# Side-chain replacements in a minibinder against a C40 family peptidase

The surface covered by the binder was a largely helical face of a C40 family peptidase from a Saprospiraceae bacterium, with a hydrophobic strip bordered by charged side chains. The 72-residue minibinder lay against it mainly through its first and third helices.

Target sequence: MTSSIPKSDVNGSTSPWHSEKVSIQSKEDKLRLVIITLAREMKGSKYRKAGKKPGGFDCSGLVQYVYGRMEMPMAASADAQSQQVKKIKAKNAKPGDLLFFGTKSRIQHVGIVTENEDDHFLMVHSSSTLGVIEEDILTSEYWMDRLQFAASLTAIQKKLKQGDKKENEK

Starting binder: PPPPRSLYRILYRILRALFPNAPDEVLEPRVRRILDAADDDPDGEFPNAAEFDARLSAALRILWDDDDDDDD

Backbone model:
């Protein structure tokens, strides 16, 4: 894949989840705000290989914990998580979506989008060197060089609900 | 050191994100009601991390169900 990562045109069309009202407009917007707030609450946790709980997360363990609190079970590795999802262009990612990093042949890292605007693209992720942090990937040559695709929070939720119906069959 | 995580703080921050302009005299009682409804252990204690995670999940389910009355 070429390095055609969207830049300033990482679509400036933010969703209406930045509500001016006391209430939220849609269930999707509500879910996205819950997910990003949970992710931000995990900042300061240390990195722990195979960590899945507050106090120590690896990259996929953070996703497992945060998504799991909203009844969205995710696989145990970033690569396996990438196989659970429908890929979307990273420039179209919305708050709460997942970002997958690595090479074209192997996904090695995952983070949770918290903001995606014309001038910044933030994720919360468990960094092996810094633990759980929030950072702007647009200012990181390392992450921009490795960014492969995103996955929609709501598409993941829908797919997991279909899998639950199959469980009842067998 | 970062402040300790608490169910109250997490729920308050979620509700603040959902209702950024609501005054605290509206939000804080709602946090309290969600926490009370999520506590199916009448002792009211937080003995370990697994019970914290379970109570967080229960509180989020209540919050999620409470907050869907505006769209229909």

Structures and outcomes alike were computed, with each effect judged by comparing predicted interfaces, and nothing was measured. Each mutant was made from the best design so far, the parent, and compared with it.

## L63Y

Binder L63, in the third helix, had no steady contact with the target. Tyrosine there was predicted to be neutral for binding and was not kept. It packed against target K30 and V34 and made backbone hydrogen bonding to K30, but the pose shifted and binder I14 lost target L38, so gains and losses may have cancelled.

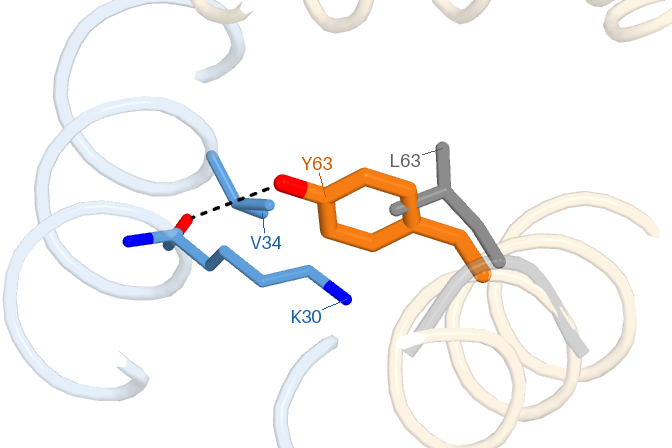
L63Y beside target K30 and V34, with the old side chain gray, the new one orange and target residues blue. Each close-up shows one of several predicted models, with close polar atoms joined by dashes; the discussion ignores those that don't recur across predictions.

## L63E

The same unengaged leucine became glutamate. Predicted affinity dropped sharply, and no reliable pose emerged. A charge may have been poorly tolerated near the hydrophobic strip where tyrosine had fitted.

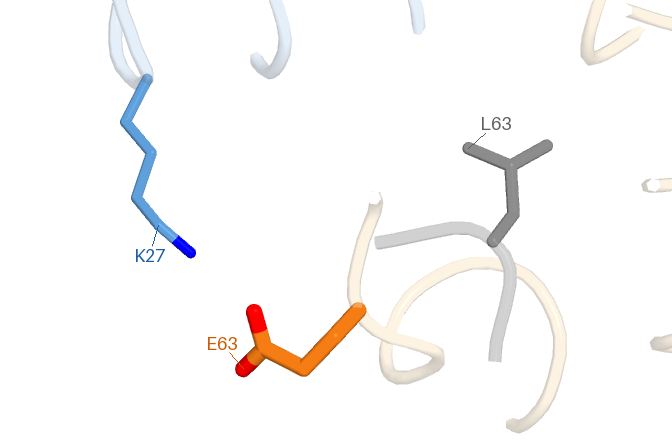
L63E, shown with target K27.

## A17F and D67W

Binder A17, in the first helix, only grazed target L33 and T37, while D67, in the third, had a backbone hydrogen bond with target K30. The two replacements seemed to strongly disfavor complex formation in the model. F17 packed on target L33 and W67 on K30 and V34, but binder I14 lost target L38 and binder L18 lost K30. The added bulk may have disturbed existing packing, though neither ring could be blamed alone.

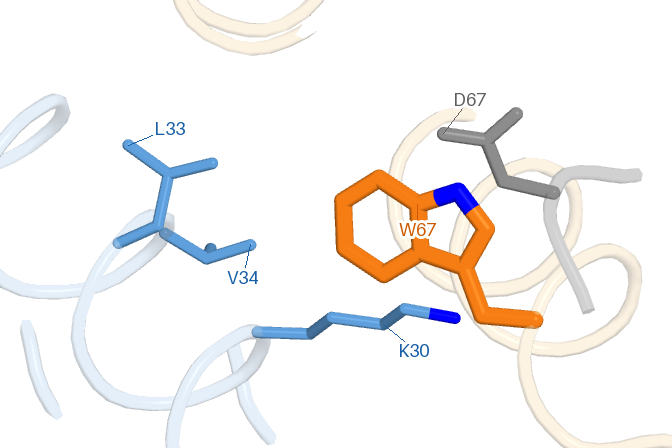
D67W with target K30, L33 and V34.

## R13K and L18H

In the binder's first helix, R13 formed a salt bridge with target E41, and L18 packed on target K30 and L33. With lysine and histidine introduced, predicted affinity fell. Both kept their partners in a shifted pose, so the contacts offered little explanation.

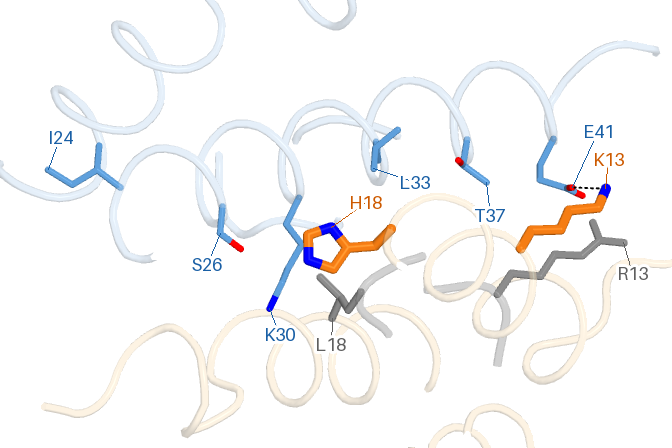
R13K and L18H with target K30, L33, T37 and E41.

## A17I

Binder A17, with its glancing contact on target L33 and T37, was now replaced alone. Isoleucine was predicted to be highly detrimental to binding, and the complex could not be modelled with confidence. As the phenylalanine mutant had also fared badly, there was probably little room here.

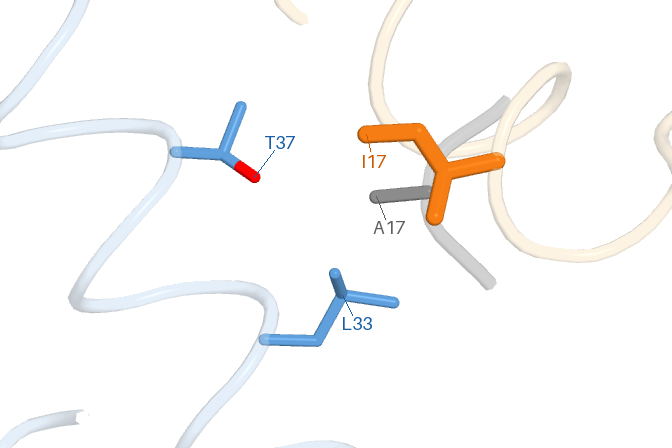
A17I beside target L33 and T37.

## L60K

Binder L60, in the third helix, rested on target L38, R69 and M70. The computed effect of lysine was very unfavorable for binding, with no dependable pose. It presumably put a positive charge into a hydrophobic patch, next to an arginine.

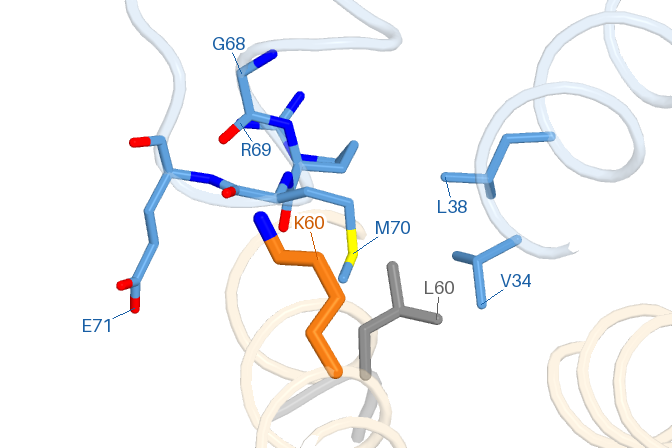
L60K with target V34, L38, R69 and M70.

## F19W

Binder F19, in the loop after the first helix, lay against target S23. With tryptophan, predicted affinity stayed flat, and the parent was retained. W19 found no steady partner, while the shifted pose let binder D67 form a salt bridge with target K30. The S23 contact looked dispensable.

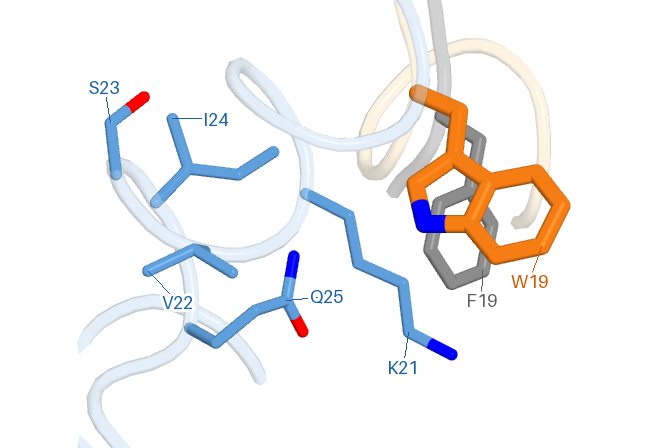
F19W near target residues K21 to Q25.

## L18R

Binder L18, which packed on target K30 and L33, became arginine. Relative to the parent, this appeared to disfavor the modelled complex. R18 kept both contacts and hydrogen-bonded to target S26, but the pose moved and binder I14 lost target L38. A positive charge near K30 may have cost more than the bond returned in this setting.

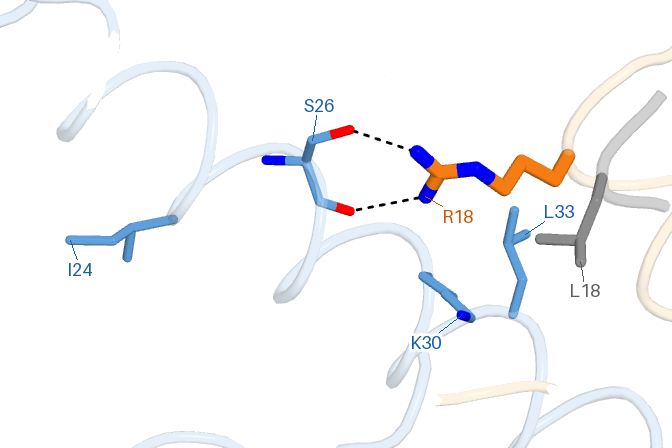
L18R with target I24, S26, K30 and L33.

## P20F and D70E

Both positions were in binder loops, where P20 just brushed target S19 and D70 had no steady partner. With the pair introduced, computed affinity declined. Neither new residue engaged the target, and the salt bridge from binder D67 to target K30 appeared again, so the contacts did not account for the decline.

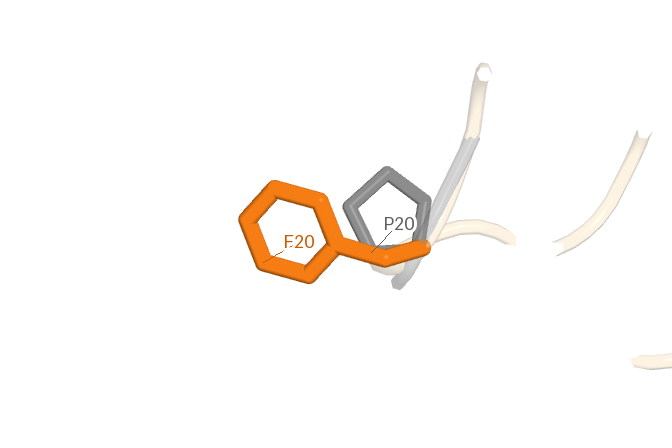
P20F, with no target residue close enough to be drawn.

## D68E

Binder D68, just past the third helix, formed a salt bridge with target K27. Glutamate was predicted to be neutral for binding and was not carried forward. It kept the bridge and added packing on K27, and binder D67 paired with target K30. Either acid apparently served at this edge.

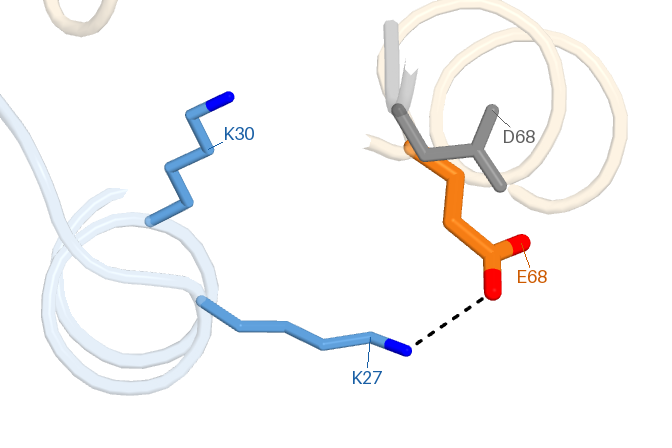
D68E with target K27 and K30.

## R5Q and I14V

Binder R5, ahead of the first helix, hydrogen-bonded to target S45 and the E41 backbone and packed on M42 and P54. Binder I14, within that helix, packed on target V34, T37 and L38. The predicted effect on binding was neutral, and the parent stayed. Q5 hardly reached target E41, V14 kept only V34 and T37, and binder R9 lost its E41 salt bridge as the pose shifted. These contacts seemed less important than they looked.

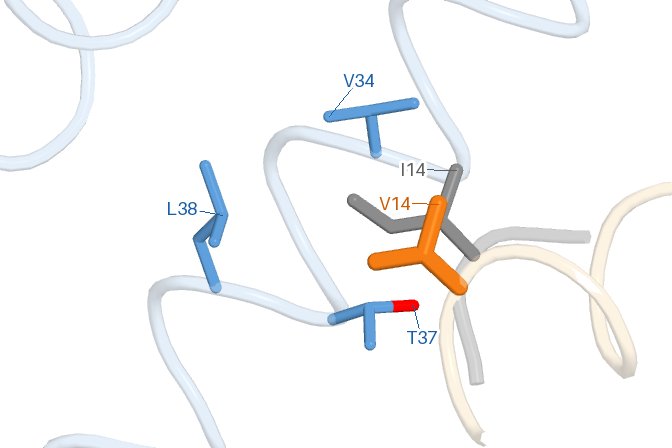
I14V with target V34, T37 and L38.

## S57D

Binder S57, in the third helix, hydrogen-bonded to target R69. With aspartate, predicted affinity went up, and this mutant became the parent. D57 packed against R69 and formed a salt bridge with it, the likely source of the gain. That came despite a shift in which binder I14 and L60 lost target L38 and L60 also lost R69, while binder R5 gained a hydrogen bond to target Y65.

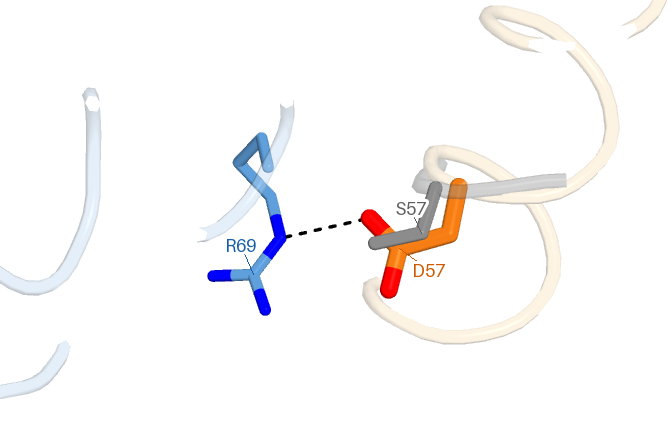
S57D beside target R69.

## L18R with D57 present

In this parent, binder L18 packed on target I24, K30 and L33. Arginine now seemed to leave modelled complex formation unaffected and was not kept. R18 packed on target Q25, K30 and L33 and made a backbone hydrogen bond with Q25, perhaps offsetting its like charge close to K30. The same replacement had hurt earlier, so its cost apparently depended on the surrounding pose.

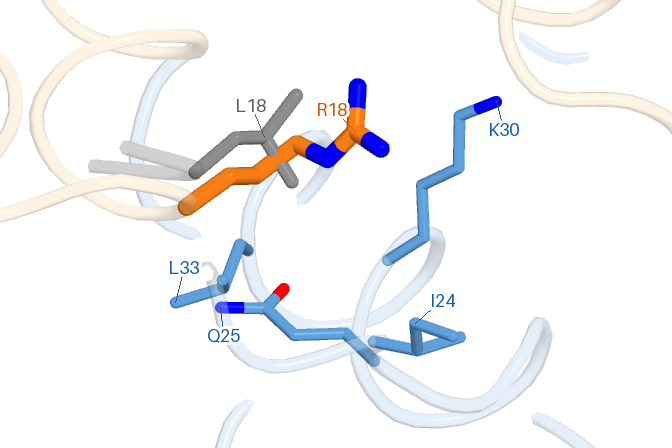
L18R with target I24, Q25, K30 and L33.

## L56V and D57L

Binder L56 and D57 both packed on target R69, and D57 supplied the salt bridge. With valine and leucine introduced, predicted affinity fell steeply, and no trustworthy pose remained. Leucine could not pair with the arginine's charge, and valine was shorter and less suited to a helix, so either may have contributed.

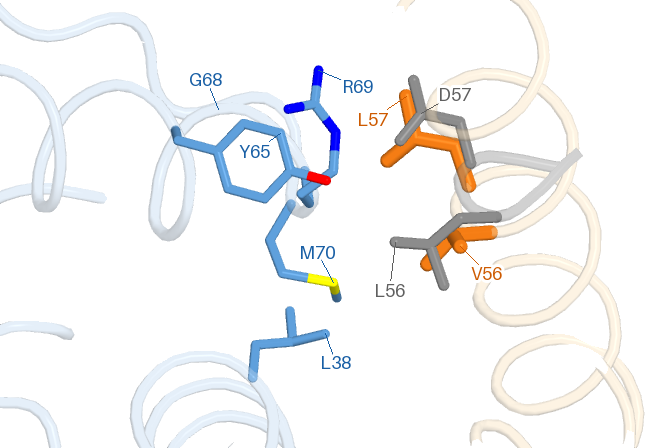
L56V and D57L with target L38, Y65, R69 and M70.

## I14A and L63W

Binder I14 packed on target V34 and T37, while L63 only skimmed target K30. Together the replacements were computed to be severely detrimental to binding, and the binder could not be placed reliably. Alanine may have left a hollow or tryptophan may have crowded the interface, but the two were not separated.

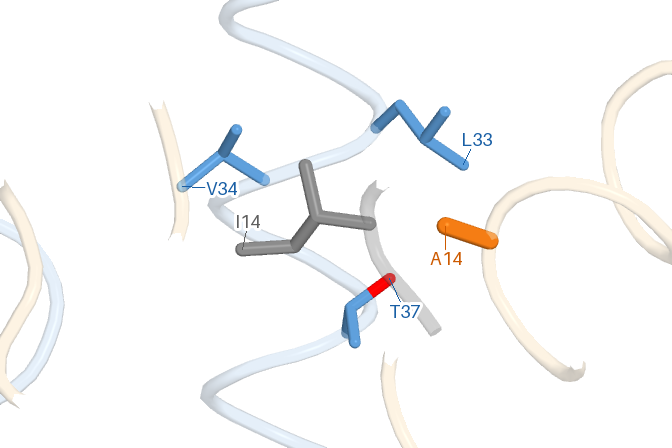
I14A with target L33, V34 and T37.

## I14V and L18F

Binder I14 lay on target V34 and T37, and L18, a turn further along, on target I24, K30 and L33. The predicted effect was favorable for binding, and both replacements passed into the parent. V14 held only T37, while F18 spanned K30, L33 and V34. In the shifted pose, binder L60 regained target L38, and the backbone hydrogen bond of binder W64 moved from target K30 to K27. The ring plausibly filled space vacated by the smaller valine, although neither replacement was tested alone.

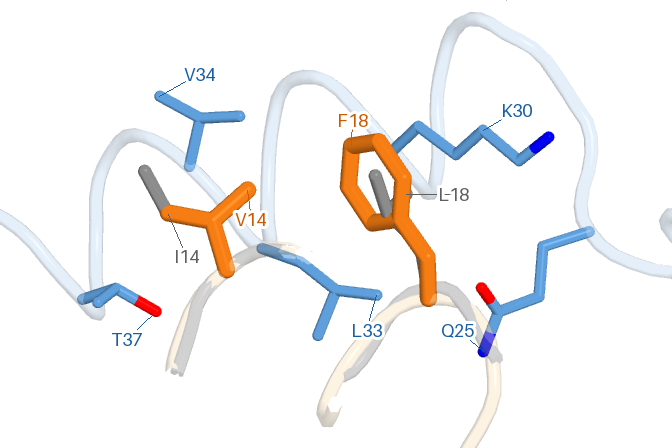
I14V and L18F with target K30, L33, V34 and T37.

## F18E

Binder F18, spread across target K30, L33 and V34, became glutamate. Predicted affinity went far down, and the mutant was discarded. E18 packed only on K30, without a salt bridge, and as the pose moved binder L56 lost target R69. Despite the nearby lysine, this position seemed to need nonpolar cover for L33 and V34.

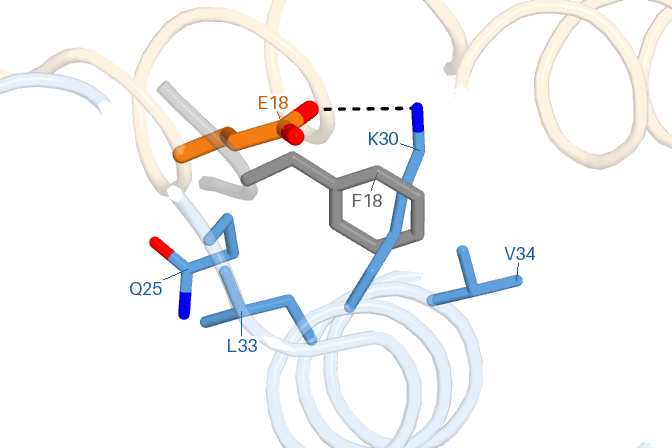
F18E with target Q25, K30, L33 and V34.

## What the predictions favored

The best design carried I14V, L18F and S57D. It had a confidently modelled interface and was predicted to bind better than the starting binder.

Final binder: PPPPRSLYRILYRVLRAFFPNAPDEVLEPRVRRILDAADDDPDGEFPNAAEFDARLDAALRILWDDDDDDDD

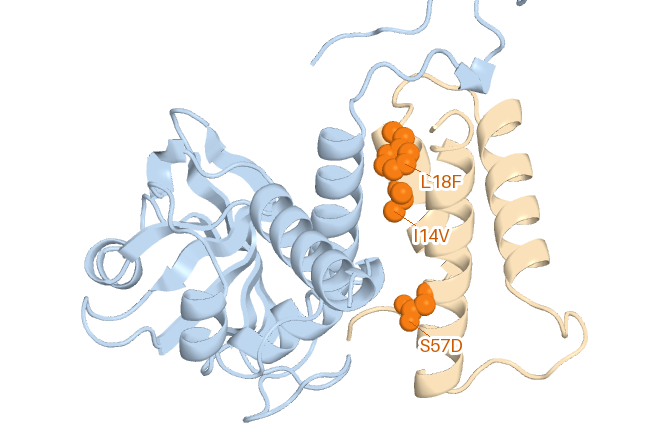
The final complex, with the target pale blue, the binder pale orange and the side chains that differ from the start as orange spheres.

The predictions favored hydrophobic cover along the target's strip. Binder V14 and F18, best taken as a pair, covered target L33, V34 and T37, with a small alanine at binder position 17. Binder L60 sat on target L38 and M70, and W64, never varied, reached from target K27 and L31 to M70.

Around that core, the best-supported choice was aspartate at binder position 57, paired with target R69 and flanked by L56. Binder R9 and R13 met target E41, R61 met E71, and D67 met K30, though none of these pairings was tested alone.

The models argued against bulk at binder position 17, lysine at 60 and glutamate at 18 or 63, as well as the combinations L56V with D57L and I14A with L63W. Arginine at 18 was at best neutral, and replacements in the binder's loops brought no predicted gain.